# Shaping a nanobody against an Amphi-Trp domain-containing protein

The target is an Amphi-Trp domain-containing protein from Pseudonocardiaceae, possibly a single domain of it. Its site combines a helix, bearing both leucines and polar side chains, with a neighbouring strand and loops.

Target sequence: MTEQEFAMLVHEVAHEEAPRLFAIVEEYGEQESVRVAGYGVAFEDRAEVSSVEGGFHLSSQSAENARTLFELSSRSAGTRRAHVVWLDGAGSGVAG

The binder is a 115-residue nanobody with this starting sequence: QVQLQESGGGLVQAGGSLRLSCAASGSIVSTGLTTWYRQAPGKQREWVATMFEDGDIAYASSVEGRFTLSRDNAKNTVYLQMNSLKPEDTAVYYCNLEYGGVDYWGQGTQVTVSS

A model of the two together, with the target as the first chain:
Amino acid sequence: MTEQEFAMLVHEVAHEEAPRLFAIVEEYGEQESVRVAGYGVAFEDRAEVSSVEGGFHLSSQSAENARTLFELSSRSAGTRRAHVVWLDGAGSGVAG
Amino acid sequence: QVQLQESGGGLVQAGGSLRLSCAASGSIVSTGLTTWYRQAPGKQREWVATMFEDGDIAYASSVEGRFTLSRDNAKNTVYLQMNSLKPEDTAVYYCNLEYGGVDYWGQGTQVTVSS
Repeated sequence: MTEQEFAMLVHEVAHEEAPRLFAIVEEYGEQESVRVAGYGVAFEDRAEVSSVEGGFHLSSQSAENARTLFELSSRSAGTRRAHVVWLDGAGSGVAG
Repeated sequence: QVQLQESGGGLVQAGGSLRLSCAASGSIVSTGLTTWYRQAPGKQREWVATMFEDGDIAYASSVEGRFTLSRDNAKNTVYLQMNSLKPEDTAVYYCNLEYGGVDYWGQGTQVTVSS
């Protein structure tokens, strides 16, 4: 295998096995304001999320469970809902 | 209809352990989203831990490694095992069950950790 072929293989493996990138967005009031609370990656059987304000990392079995945890943990601070926003297909408009 | 009963609170020395119980009455409650919160005097209610119906469990960073959730489906009960307790764990602990978009709450159980 050439150096060039190996470099292409490294790149292809990374793309082929990449998890899905997402954000957790918290909604305050009735559609009055939003804030990005965290960013994460979702694998088939787990999700890992880091807070944007820093200081903590959250592991869960899914992006949806992570969304729920952000919502529950910030409820007393006024969060009405939390949303998962998938970032790996930005601008495509493909449902999925 | 669902009612929740917390129990197992009490007074314990720092470094000690307690096990809290959240027992559900009624016919529907072995598979809901169960959450423990706590509230110390003068503070906002704080999320402690959540057990999802799919078996996922998560803890607040302040309690991770010290607290453990478990469930006994035959008894419709979720347990919070609290080890290595610290004075800052002193609070009223509340169990919440979320099912079908409805929240059910228990009355709370007092945990007091003396130094």

The structures, and the effect of every swap, are inferred by computation rather than measured. Numbering runs sequentially along each chain and follows no antibody scheme.

At the start, the binder's Trp47, Thr50, Phe52 and Ala58 gather around target Leu69 on the helix. In CDR2, Asp54 and Asp56 both hydrogen-bond to target Asn65, and Asp56 also bonds to the backbone of target Gln61. Framework Arg45 makes a backbone hydrogen bond with target Ser76.

## The helix face and its flanks

Design 1 carries Leu33→Ile and Glu98→Ile, and we would expect it to bind more strongly than the start. Position 33, in CDR1, still only grazes target Thr68 and Leu72. In CDR3, Ile98 brushes target Leu72 and Arg75, where glutamate had no lasting contact. Binder Asp103 gains a salt bridge with Arg75, and binder Tyr37 bonds to the backbone of Leu72, although Thr50 stops packing against that leucine. Removing one acid may free the arginine to pair with another, but neither swap is tested alone. Both carry forward into the running best.

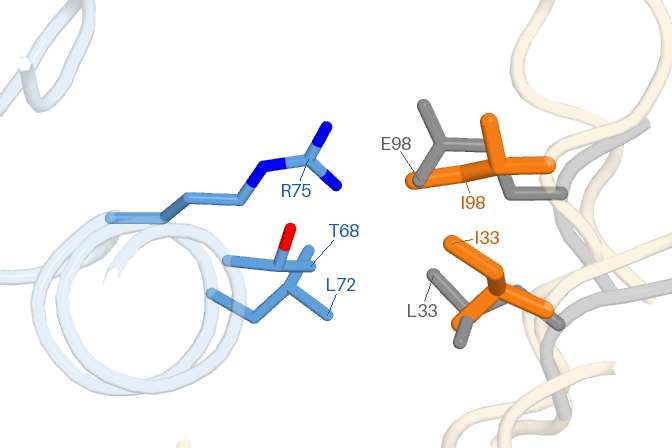
Leu33→Ile and Glu98→Ile are shown with old side chains gray, new ones orange, and target Thr68, Leu72 and Arg75 blue. The close-ups each come from a single predicted structure, whose polar contacts are dashed; some don't hold up in repeat predictions, and the text doesn't count them.

Design 2, Thr35→Tyr with Asp54→Gln, is computed to be strongly negative for binding against the running best. Thr35 lightly touched target Leu72, and Asp54 bonded to target Asn65. The variant has no reliable placement, so crowding by tyrosine and loss of the acid are only possible causes.

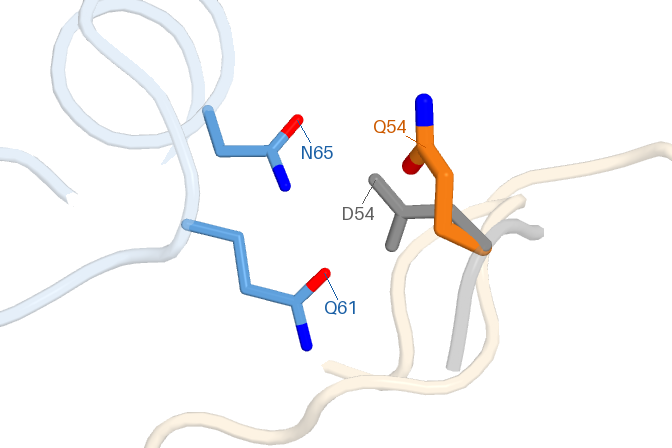
Asp54→Gln is laid onto the earlier pose beside target Gln61 and Asn65.

Assessing design 3, Phe52→Leu with Asp56→Asn, suggests poorer predicted binding. Leucine keeps the ring's contacts with target Asn65, Thr68 and Leu69. Asn56, however, only rests against target Ser60, giving up the hydrogen bonds to Gln61 and Asn65. An amide replaces one accepting oxygen with a donor, which may upset this network.

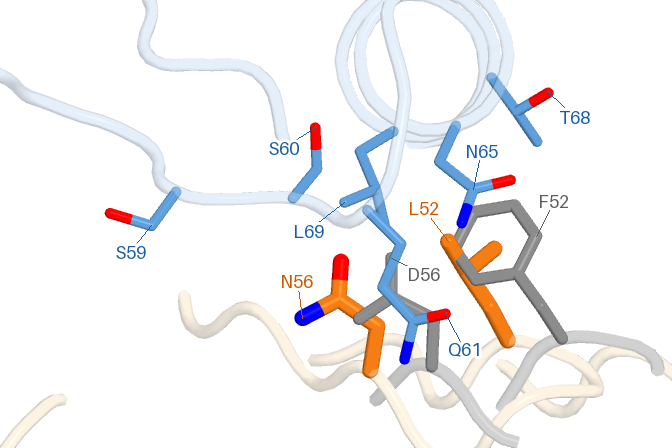
Phe52→Leu and Asp56→Asn appear with target Ser60, Gln61, Asn65, Thr68 and Leu69.

For design 4, Asp56→Ser with Asn96→Gln, the computation gives much weaker binding. No dependable arrangement emerges. Serine may be too short to bridge target Gln61 and Asn65, while the effect of lengthening residue 96, which skimmed target Arg75, is unknown.

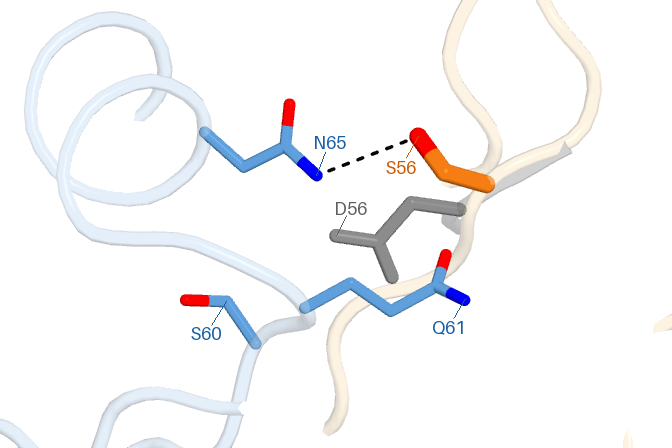
Asp56→Ser is shown near target Ser60, Gln61 and Asn65.

## The CDR2 and CDR3 contacts

With Thr50→Ser and Asp103→Tyr, we would expect design 5 to bind far more weakly than the running best. Its placement is uncertain, but the swaps remove a methyl group beside target Leu69 and the charge that pairs with target Arg75. Either loss could matter.

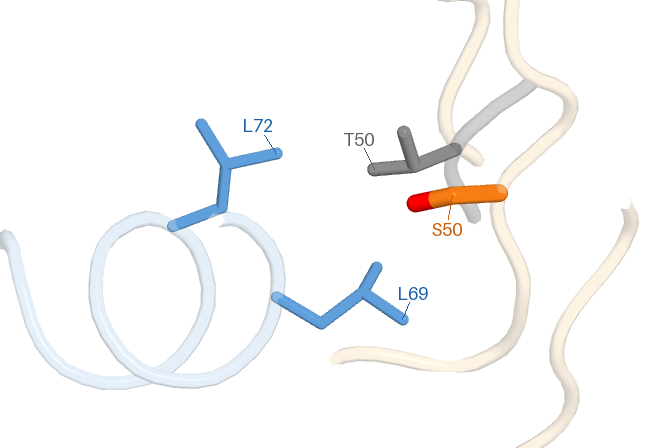
Thr50→Ser is shown beside target Leu69 and Leu72.

Design 6 combines Phe52→Tyr and Asp103→Arg, and its computed outcome is sharply negative for binding. Tyrosine adds a hydroxyl where phenylalanine lay against the helix, and arginine puts a like charge opposite target Arg75. Repulsion is plausible, though there is no trustworthy structure to show it.

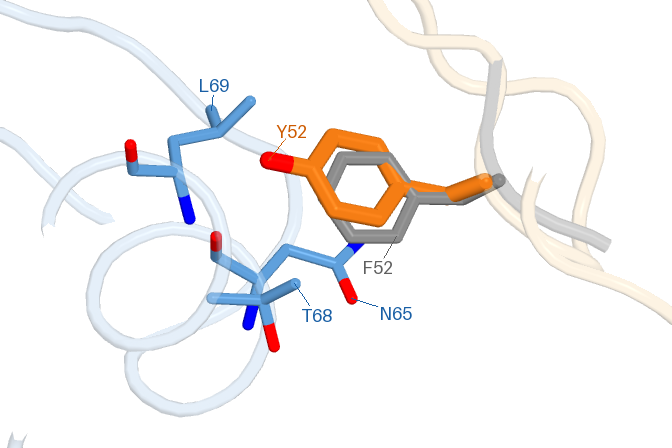
Phe52→Tyr is overlaid on the earlier pose with target Asn65, Thr68 and Leu69.

Modelling design 7, Asp56→Tyr with Asn96→Val, suggests much poorer binding. Tyr56 lies along target Ser59, Ser60 and Gln61 and bonds to the backbone of both serines, while Val96 loses touch with the target. Binder Tyr37 and Ile98 gain packing against target Leu72, as does Trp47 against target Phe56. Yet neither position 54 nor 56 now bonds to target Asn65, and the extra packing apparently cannot compensate.

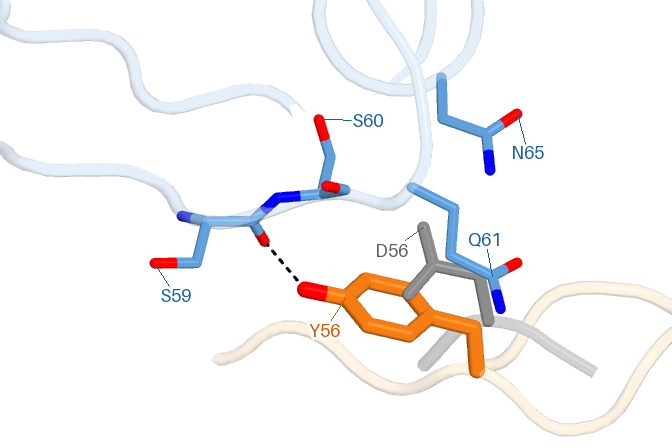
Asp56→Tyr is shown with target Ser59, Ser60, Gln61 and Asn65.

Computed binding for design 8, Gly55→Pro with Asn96→Arg, is much weaker. The old residues only skimmed target Gln61 and Arg75, respectively, and the new ones cannot be placed reliably. Proline may distort the turn between the binder's two aspartates, and arginine may repel Arg75.

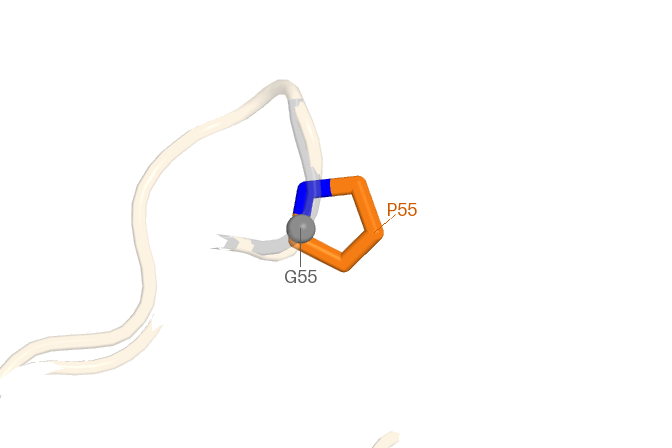
Gly55→Pro is laid onto the earlier pose, with no target residue near enough to draw.

## The helix leucines and their polar neighbours

For design 9, Thr50→Ala with Asp54→Ser, we would expect binding far below the running best's. The complex is poorly defined. Both side chains shrink, possibly thinning the packing at target Leu69 and weakening the hydrogen bond to target Asn65.

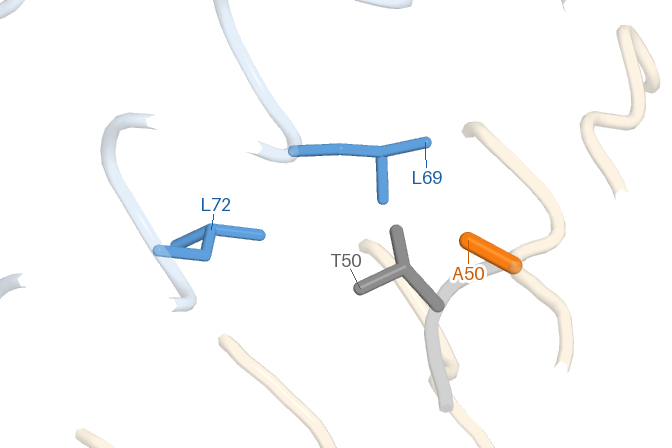
Thr50→Ala is shown beside target Leu69 and Leu72.

Against the running best, design 10, Thr35→Ile with Asp54→Tyr, computes as heavily negative for binding. It finds no convincing fit. A bulky ring may be unable to reproduce aspartate's bond to target Asn65, although the larger residue near target Leu72 could also contribute.

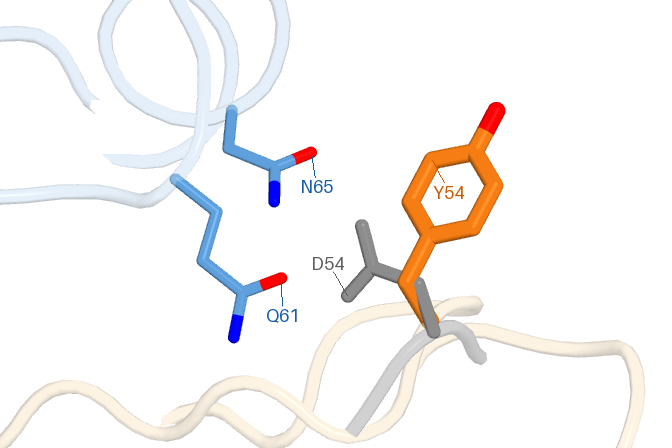
Asp54→Tyr is superimposed on the earlier pose near target Gln61 and Asn65.

Evaluating design 11, Ile33→Trp with Asp103→Trp, points to much poorer predicted binding. The new contacts are unresolved. One indole replaces a residue that only just reached target Thr68 and Leu72 and may overfill that space, while the other removes the salt-bridge partner of target Arg75.

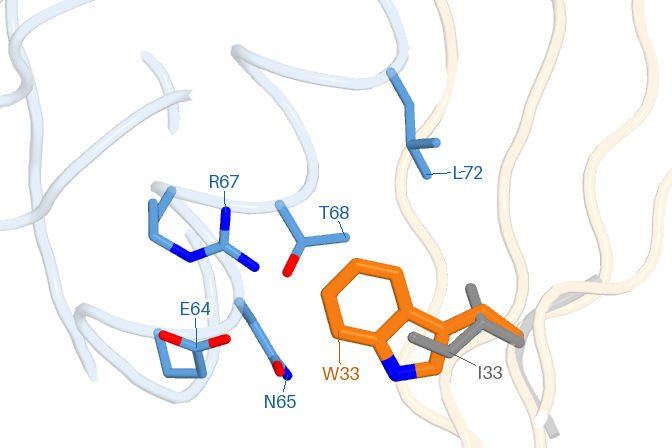
Ile33→Trp is laid onto the earlier pose among target Glu64, Asn65, Arg67, Thr68 and Leu72.

For design 12, Thr50→Asn with Asn96→Gly, the calculation gives far weaker binding. With no settled geometry, the cause remains open: a polar amide may suit target Leu69 poorly, or glycine may loosen the base of CDR3 near target Arg75.

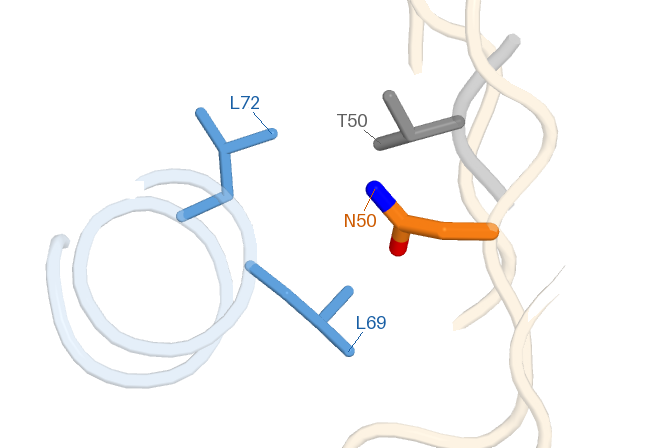
Thr50→Asn appears with target Leu69 and Leu72.

## CDR2 and the edges of the site

With Thr31→Glu and Phe52→Leu, we would expect design 13 to bind more strongly than the running best. Position 31 makes no stable contact before or after, and Leu52 covers target Asn65, Thr68 and Leu69 as phenylalanine did. Elsewhere, Ile33 now packs against target Leu72, and Asp54 and Asp56 each gain a hydrogen bond to target Gln61, the former through its backbone. The bonds from binder Tyr37 and Arg45 disappear.

The smaller leucine may let CDR2 settle closer, provided Asp56 is present, as it is not in design 3. An indirect effect of Glu31 is also possible. Both swaps join the running best.

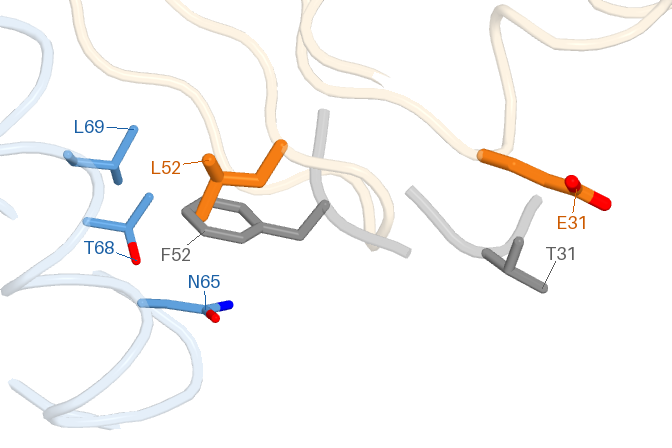
Phe52→Leu and Thr31→Glu are shown with target Asn65, Thr68 and Leu69.

Design 14, Ile57→Thr with Asp103→Glu, is computed to be roughly flat for binding. Position 57 still grazes target Leu58 and Leu69, and glutamate keeps the salt bridge to target Arg75, suggesting that charge matters more than length here. A hydrogen bond from binder Ser61 to the backbone of target Gly55 is lost. Neither swap is kept.

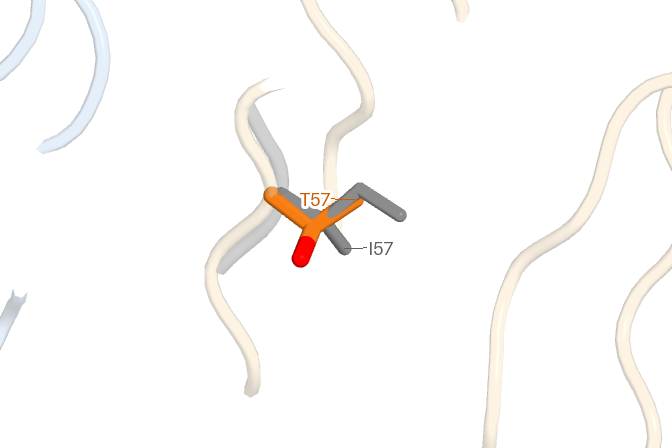
Ile57→Thr is shown with no target residue close enough to draw.

Modelling design 15, Thr50→Asn with Asp54→Ile, suggests far poorer binding. No credible complex forms in the prediction. The swaps plausibly mismatch both surfaces, bringing an amide to target Leu69 and a hydrocarbon to target Gln61 and Asn65.

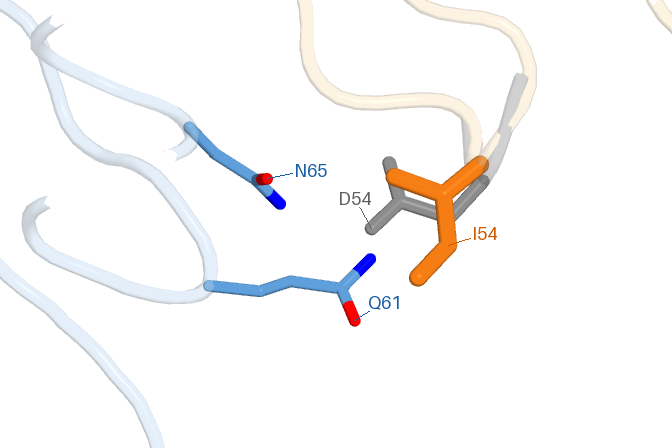
Asp54→Ile appears beside target Gln61 and Asn65.

Computed binding for design 16, Leu52→Val with Ile98→Tyr, is much weaker. Valine meets the same helix residues as leucine, Tyr98 loses the light contact with target Leu72 and Arg75, and binder Ser61 loses its bond. Short, β-branched valine may pack less snugly, but the contacts do not explain so large a drop.

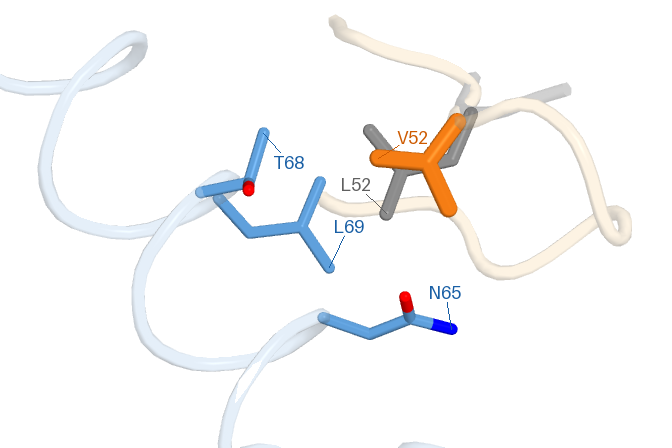
Leu52→Val is shown against target Asn65, Thr68 and Leu69.

For design 17, Asp54→Gly with Asp56→Asn, we would expect much weaker binding than the running best's. Gly54 makes no lasting contact. Asn56 still bonds to target Asn65 and the Gln61 backbone, but loses the bond to the Gln61 side chain and the packing against Ser60 and Asn65. The binder regains its Tyr37 and Arg45 bonds and loses that of Ser61. The thinner CDR2 network is the likely cost.

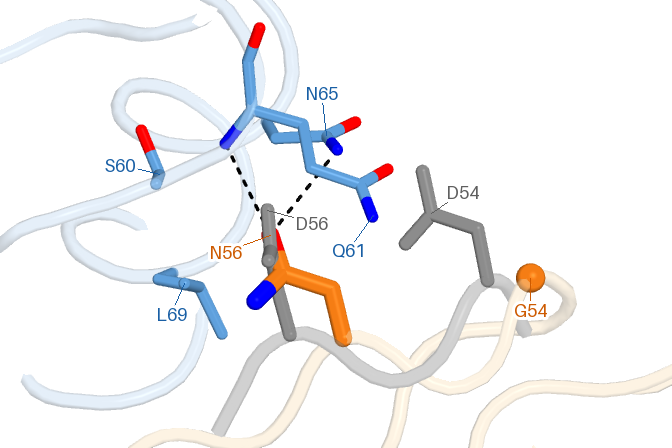
Asp54→Gly and Asp56→Asn appear with target Ser60, Gln61, Asn65 and Leu69.

Design 18, Leu52→Val with Asp54→Gln, computes as strongly negative for binding against the running best. Valine again keeps leucine's partners, while Gln54 retains the backbone bond to target Gln61 but not the bond to Asn65. Binder Arg45 regains its bond and Ser61 loses its own. Both swaps also occur in other much weaker predictions, so either may be responsible.

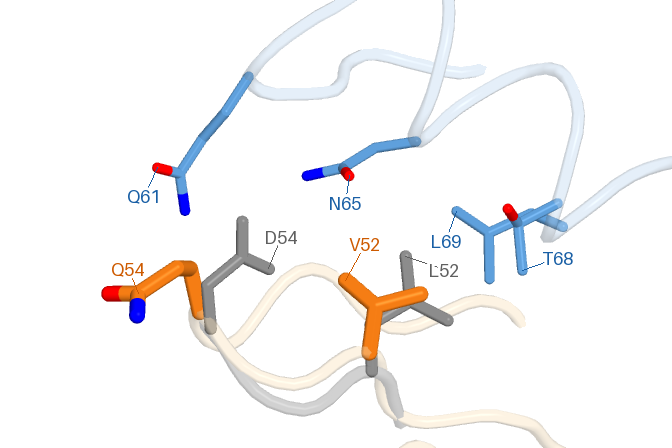
Leu52→Val and Asp54→Gln are shown with target Gln61, Asn65, Thr68 and Leu69.

## The whole interface

The best overall is design 13, carrying Thr31→Glu, Leu33→Ile, Phe52→Leu and Glu98→Ile. Its predicted binding is far better than the start's, with moderate confidence in the modelled interface.

Final sequence: QVQLQESGGGLVQAGGSLRLSCAASGSIVSEGITTWYRQAPGKQREWVATMLEDGDIAYASSVEGRFTLSRDNAKNTVYLQMNSLKPEDTAVYYCNLIYGGVDYWGQGTQVTVSS

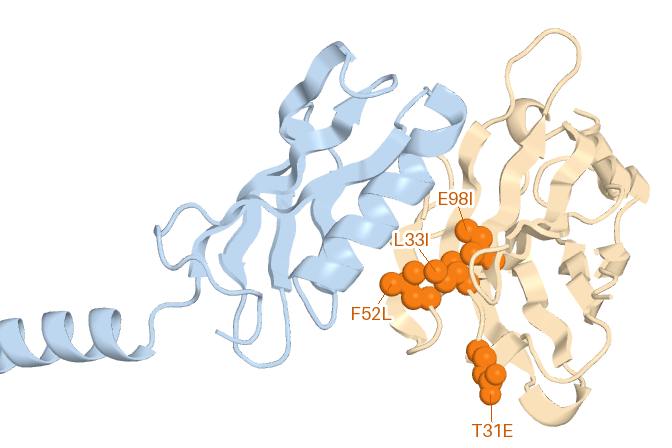
The final complex shows the target in pale blue, the binder in pale orange, and side chains changed from the start as orange spheres.

The predictions favor a hydrophobic centre with acidic contacts on either side. At the centre, binder Thr50, Leu52 and Ala58 cover target Leu69, with Ile33 on target Leu72 and Trp47 on target Ser73. On one side, the short acids Asp54 and Asp56 bond to target Gln61 and Asn65. On the other, either aspartate or glutamate at binder position 103 pairs with target Arg75.

Because the swaps come in pairs, advice on single positions is tentative. The predictions favor keeping threonine at 50 and both CDR2 aspartates, and choosing leucine or phenylalanine at 52 over valine or tyrosine. They disfavor losing the negative charge at 103, replacing Asn96, putting proline at 55, or adding large aromatic rings at 33, 35 or 98.